The target is a methylamine utilization protein from Rhodospirillales.

Target sequence: MRKAIALLTMGLITVGSTVWACSIVVEQRNRSFLQKEISIKIGDKVIFVNSDDYGHNVYSETDGSSFDIGLQEPGERLSVVFDTPGTVEVKCRIHPRMQLTVEVVE

Starting nanobody, numbered sequentially along the chain: QVQLVESGGGSVQAGGSLRLSCAASGKTLSNYAVGWFRQAPGKEREGVAALKTFNGKTYYADSVKGRFTVSLDNAKNTVYLQMNSLKPEDTALYYCAAARATGGRPLLPRYYDYWGQGTQVTVSA

Folding the sequences together gives this model.
């Protein structure tokens, strides 16, 4: 399984307690999310990348964090922001065995 | 990819109503978060109301709950903001915005990729 390389996009983090949101990349390849689980902070952005030559999808029905991006075409990169703490179960409507757990921490 | 054009702004006396429209083109809004934001002079842009089109769930800022209603007309690819019981503090430039998805409450500007140019709402005492 290929390790996801998080592309860390940061504004400025100072000792004065200002924290900027970061971006994390999750690749979808071979009908899988390359990670099974990620941990992110509130407000972090996850960039979903369809690296297959067929369509994917990213959705969640977790209460308080539900979303559905619809058809994700080959090569498409789509960002989702998670700002509700807790465990978010992320799936693909096209390939039911694709699952990702996103832990959103304070 | 998505173009948003707001309309329906104007001047109204306190207690009045306005309906804003946000016509979308380029893509249907079938799997989008669509939000209304406002910015008064000297203030930051703030979320007012939003809708996740995939399930119809709506979200409102506390300051507008019970007075404002967001809705979608799929056939016209248009999102509306019905604003009732308007107050002078509702005076602002109102923006429509869209994003493919957010994984939380869709009331922060940073979540949105596509923006309209805004329509002015002025509420006089």
């Amino acid at each position: 399984m290929r390790k996801a390389i998080a592309l860390l996009t940061m504004g400025l983090i100072t000792v004065g307690s200002t924290v900027w949101a970061c971006s994390i990349v999750v690749e979808q390849r071979n009908r899988s999310f390359l990670q099974k689980e990620i941990s992110i902070k509130i407000g972090d952005k996850v960039i979903f990348v369809n690296s297959d030559d067929y369509g994917h999808n990213v959705y969640s029905e977790t209460d308080g964090s539900s979303f559905d991006i619809g058809l994700q075409e080959p090569g498409e990169r789509l960002s989702v922001v998670f700002d509700t703490p807790g465990t978010v179960e992320v799936k693909c409507r096209i390939h039911p065995r694709m699952q990702l757990t996103v832990e959103v921490v304070e | 990819q998505v173009q948003l054009v707001e309309s329906g702004g104007g001047s109204v006396q306190a207690g009045g109503s306005l309906r804003l429209s946000c016509a979308a083109s380029g893509k249907t809004l079938s799997n989008y978060a669509v939000g209304w934001f406002r910015q008064a002079p000297g203030k930051e842009r703030e979320g007012v109301a939003a809708l996740k089109t995939f399930n119809g769930k709506t979200y409102y800022a506390d300051s507008v709950k019970g007075r404002f209603t967001v809705s979608l007309d799929n056939a016209k690819n248009t999102v509306y903001l019905q604003m009732n019981s308007l107050k002078p503090e509702d005076t602002a430039l109102y923006y429509c915005a869209a994003a493919r998805a957010t994984g939380g409450r869709p009331l922060l500007p940073r979540y949105y990729d596509y923006w309209g140019q805004g329509t002015q709402v002025t509420v006089s005492a």

All structures and binding effects here are computed, and however reasonable they look, none has been measured.

Q: What does K52S do in the binder's CDR2?

A: The mutant is predicted to bind far more weakly than the starting design and is dropped. K52 hydrogen-bonds to the backbone of target S66, whereas with serine the complex has no reliable pose. Serine can also donate a hydrogen bond, but it is probably too short to span this gap.

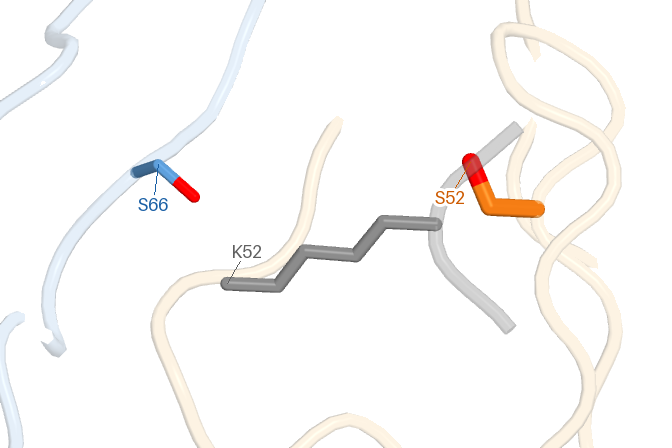
K52S near target S66, with the old side chain in gray, the new one in orange and target residues in blue. These views use one predicted model apiece and draw its polar contacts as dashes; a bond that most other predictions lack is treated as absent in the text.

Q: How do R100L and G104I fare together in CDR3?

A: They rank far worse, and the start remains the working design. R100 hydrogen-bonds to the backbone of target I69 and L71, forms a salt bridge with E76 and lies against L78. Leucine could supply only the nonpolar part of that role. Binder G104 just grazes the target around S65 and V81, where isoleucine might crowd or stiffen the loop. The mutant's placement is uncertain, and either edit could be responsible.

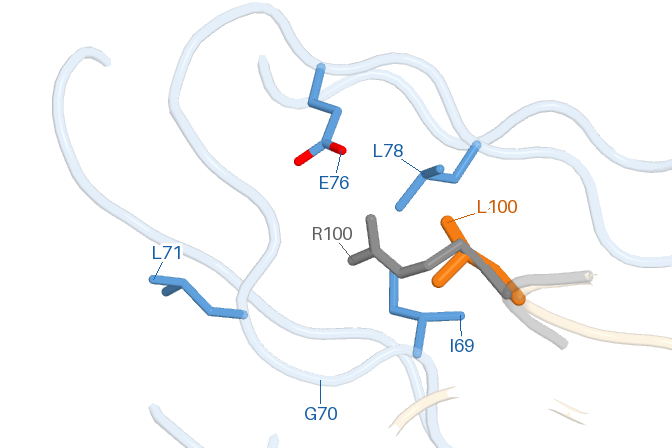
R100L laid onto the earlier design's pose, with target I69, L71, E76 and L78.

Q: What about F54N in CDR2, with A101M and R105H in CDR3?

A: The predicted effect is strongly negative, so none is kept. In the working design, F54 covers target S66, F67 and D68, A101 rests on F67, and the backbone of R105 hydrogen-bonds to D83. The mutant has no dependable pose. Losing a ring and adding bulk around target F67 could both hurt, but the edits cannot be judged separately.

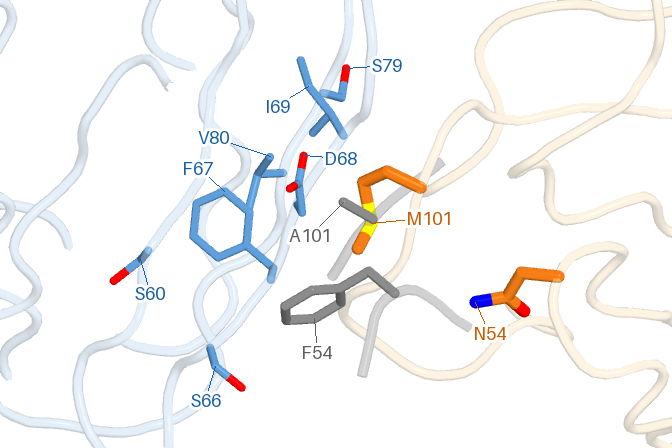
A101M and F54N near target S66, F67, D68 and I69.

Q: What happens with F54G alone?

A: It ranks far worse and is discarded. Glycine removes the side chain that lies across target S66 to D68, and no convincing pose remains. The ring's broad surface probably helps seat CDR2, although glycine may also loosen the loop.

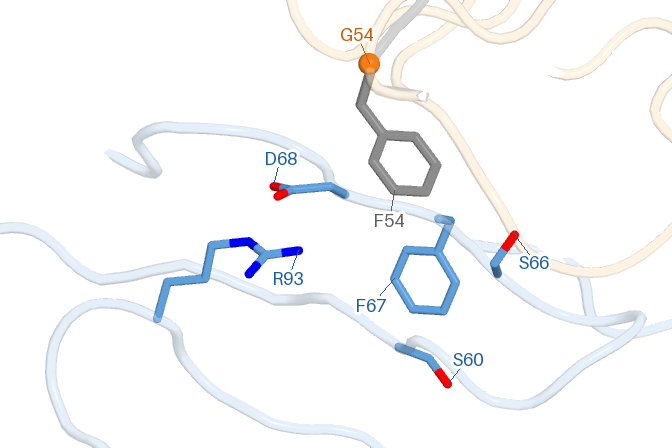
F54G laid onto the earlier design's pose, with target S66, F67 and D68.

Q: How does the CDR3 pair R105K and Y111R compare?

A: It is inferior by the score, and the working design stands. Y111 packs against target V81 and D83 and hydrogen-bonds to D83. R111 keeps the V81 contact and forms a salt bridge with D83. However, K105 only brushes D83, without the backbone hydrogen bond of R105, and binder A101 leaves target F67. The new charge pair apparently does not make up for these losses.

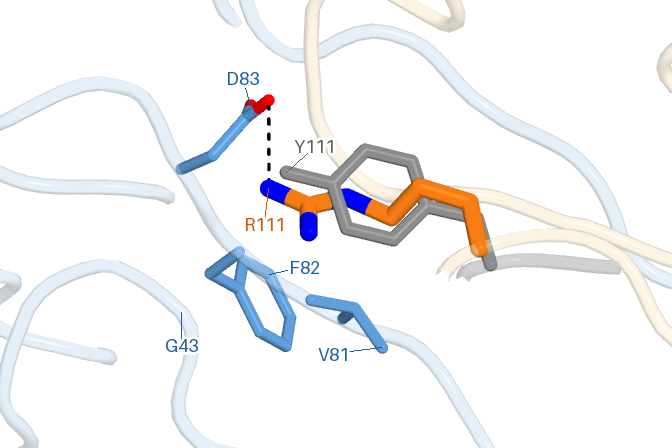
Y111R beside target V81, F82 and D83.

Q: What does F54T do?

A: The edit is predicted to be very harmful and is not adopted. The packing of F54 on target S66 to D68 again gives way to an unresolved pose. Threonine restricts the backbone more than glycine does, so the shared failure suggests that the missing ring matters more than flexibility.

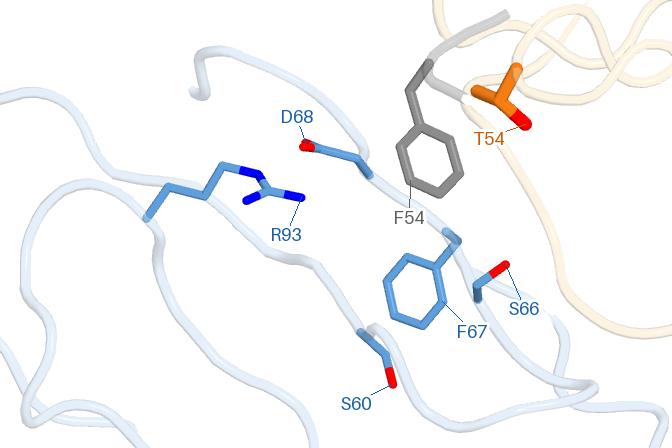
F54T beside target S66, F67 and D68.

Q: What follows from A101N, T102F and G104Q in CDR3?

A: The mutant is predicted to bind much more weakly, and all three are set aside. A101 sits on target F67, while binder T102 and G104 lightly skim the surface around target V81. Every replacement is larger, and the mutant cannot be placed with confidence. This stretch may have little spare room, though no single edit can be blamed.

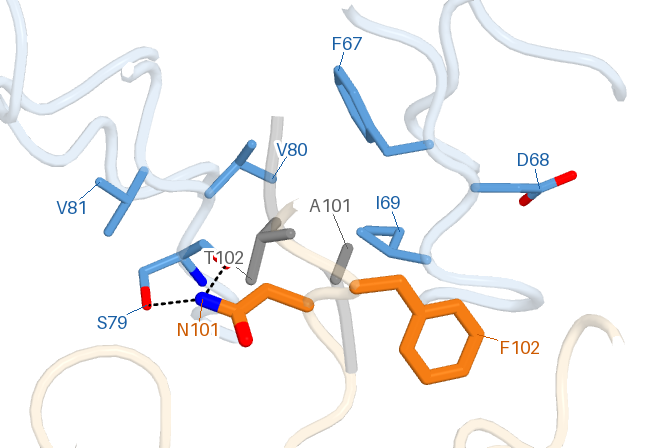
A101N and T102F near target F67, I69, V80 and V81.

Q: And R110N with Y111W, farther along CDR3?

A: This pair ranks worse and is left behind. R110 hydrogen-bonds to the backbone of target G43, whereas the shorter N110 merely grazes K45. W111 packs against target G43, V81 and D83 but lacks the tyrosine's hydrogen bond to D83. The wider packing seems not to repay the lost polar contacts.

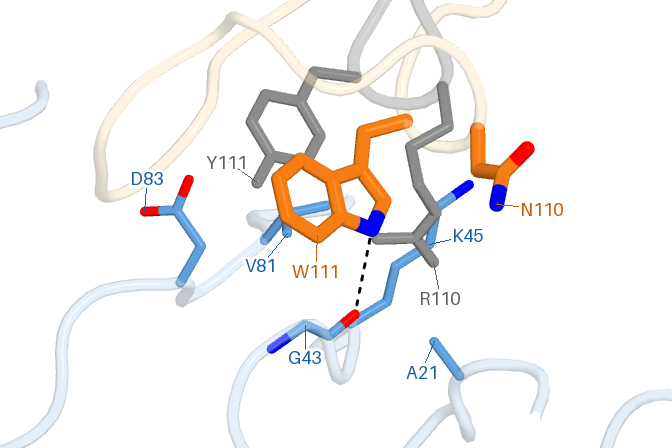
Y111W and R110N near target G43, K45, V81 and D83.

Q: How do N31H, N55L and R110K, one in each CDR, work out?

A: Their predicted effect is negative, so the start is still the working design. H31 keeps the packing on target I69 and G70 but loses the hydrogen bond from N31 to the D68 backbone. K110 likewise gives up the bond to target G43. L55 covers target S66 and F67, where N55 hardly touched S66, but binder F54 loses both of those contacts. The leucine may be displacing its neighbor.

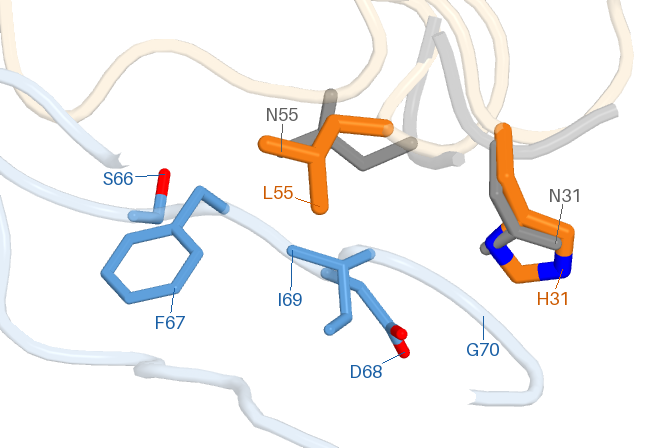
N31H and N55L along target S66, F67, D68, I69 and G70.

Q: What is the effect of G103R in CDR3?

A: It is far inferior by the score and is not kept. The backbone of G103 hydrogen-bonds to target S65 and to the backbone of V81, a strand residue. With arginine, no trustworthy pose emerges. A backbone held this close to the target probably leaves no space for a long, charged side chain.

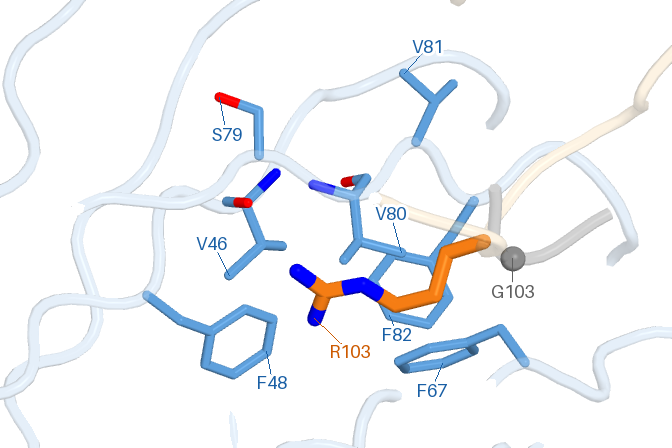
G103R laid onto the earlier design's pose, with target F67, V80, V81 and F82.

Q: What about G103E together with R105Y?

A: The mutant is predicted to bind more weakly and is dropped. Its pose is too uncertain to show whether the backbone bonds from position 103 to target S65 and V81, or from 105 to D83, survive. Glutamate may be too large and polar near target F67 and F82, but the tyrosine could contribute too.

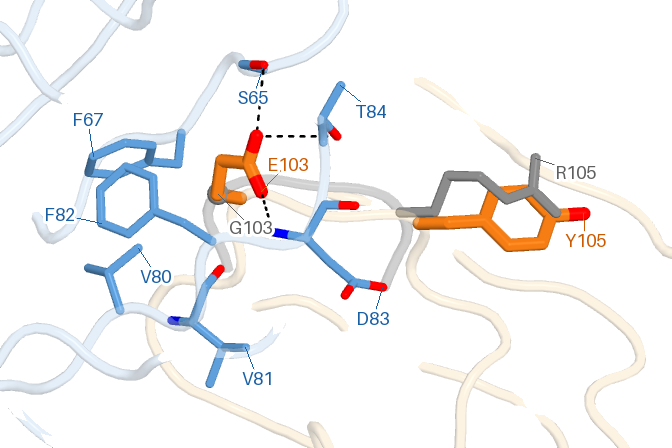
G103E and R105Y near target S65, F67, V81, F82 and D83.

Q: How do G103A and Y111H do?

A: The mutant is predicted to bind more tightly and becomes the working design. A103 keeps the backbone pairing with target V81 and packs against S65, F67 and F82, though the hydrogen bond to S65 is not seen here. H111 retains the tyrosine's packing on V81 and D83 and its hydrogen bond to D83. Binder T102 also gains a hydrogen bond to the V81 backbone. A methyl group plausibly fills a space too tight for arginine or glutamate, but neither edit is tested alone.

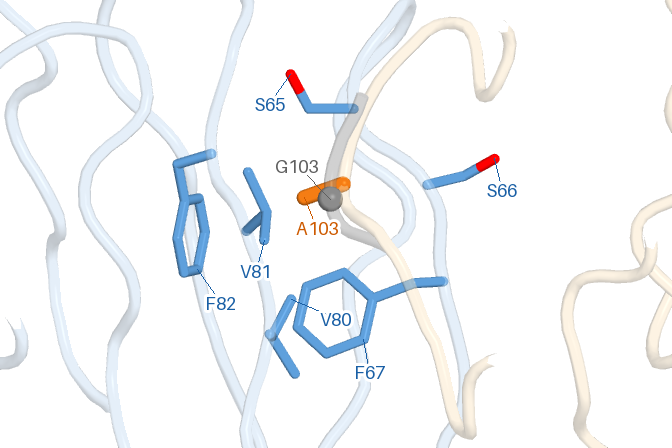
G103A among target S65, F67, V81 and F82.

Q: What does A33V in CDR1 do on top of those edits?

A: It is predicted to be helpful and joins the working design. Neither alanine nor valine here makes lasting contact with the target. Elsewhere, binder A101 gains packing on target I69, while binder N31 lets go of I69 and G70. Valine may act indirectly by adjusting how the loops sit.

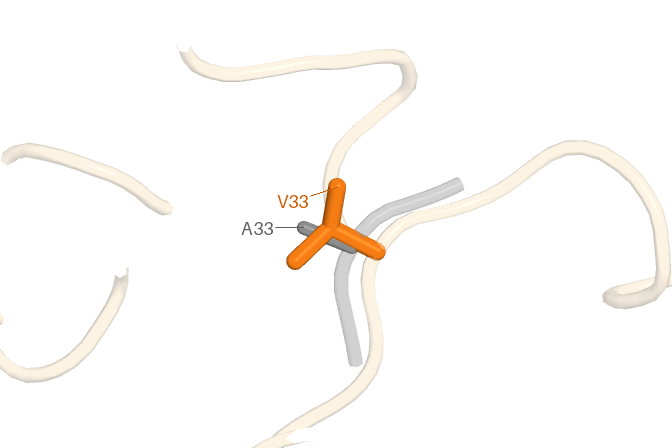
A33V, with no target residue close enough to be drawn.

Q: And P106V in CDR3?

A: It ranks worse, so proline stays. Neither residue steadily touches the target, and neighboring R105 actually gains packing, a salt bridge and a backbone hydrogen bond with target D83. The contacts do not explain the result, although proline's rigidity may help shape the loop.

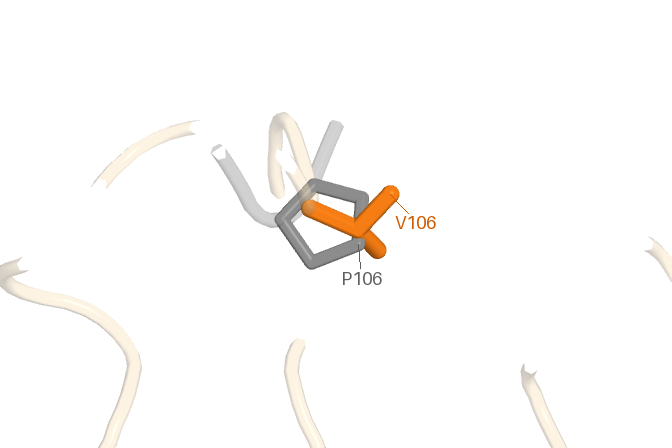
P106V, with no target residue within drawing range.

Q: What comes of K52R in CDR2, with R100K and L108V in CDR3?

A: The predicted effect is strongly negative, and the working design is unchanged. R52 preserves the hydrogen bond to the target S66 backbone, and V108 loses only a faint touch on D83. K100 still lies against target L78 but loses the E76 salt bridge, the bonds to I69 and L71, and the packing on I69. Binder T102 also loses its bond to target V81, though N31 gains packing on G70 and R105 a salt bridge with D83. R100K is the likeliest cause, since lysine lacks arginine's broad array of hydrogen-bond donors, but it is not isolated.

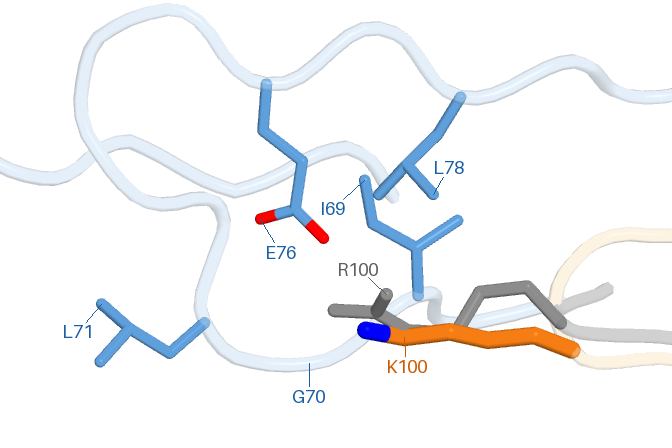
R100K beside target I69, L71, E76 and L78.

Q: How does N31T in CDR1 fare with A99V and D113S in CDR3?

A: The mutant is superior by the score, and all three edits are carried forward. N31 has no steady contact in the working design, and T31 only brushes target D68. Position 99 has no lasting contact with either side chain, and S113 loses the slight touch of D113 on target K45. These contacts do not account for the gain, and no one edit can take the credit.

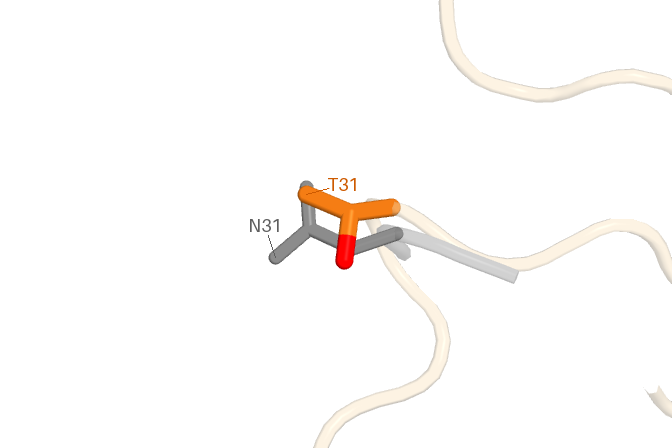
N31T, with no target residue near enough to be shown.

Q: Which design is best overall?

A: The last working design, carrying N31T, A33V, A99V, G103A, Y111H and D113S. It ranks far better than the start, and its interface is predicted with confidence.

Final sequence: QVQLVESGGGSVQAGGSLRLSCAASGKTLSTYVVGWFRQAPGKEREGVAALKTFNGKTYYADSVKGRFTVSLDNAKNTVYLQMNSLKPEDTALYYCAAVRATAGRPLLPRHYSYWGQGTQVTVSA

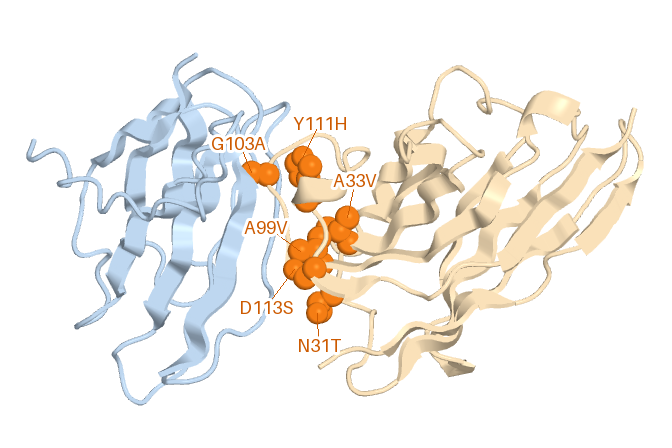
The whole final complex, with the target in pale blue, the binder in pale orange and side chains that differ from the start as orange spheres.

Q: What does this target want from a binder?

A: In CDR2, the predictions favor a long hydrogen-bond donor at 52 to reach the target S66 backbone, and an aromatic ring at 54 to cover S66 to D68. In CDR3, they favor arginine at 100, which engages target E76, L78 and the backbone of I69 and L71.

Small side chains suit the next stretch. In the final model, binder A101 rests on target F67 and I69, and T102 hydrogen-bonds to the V81 backbone. A103 bonds through its backbone to target S65 and V81 while nestling against F67 and F82. Farther on, binder R110 now forms a salt bridge with target D83, and position 111 appears to suit a ring that both packs on V81 and hydrogen-bonds to D83.

The predictions argue against shortening K52, removing the F54 ring, putting a long charged residue at 103 or changing P106 to valine. On evidence from combined edits only, they also disfavor replacing R100 or adding bulk at 101, 102 and 104. Valine at 33 is favored without steadily touching the target, so positions behind the interface deserve attention too.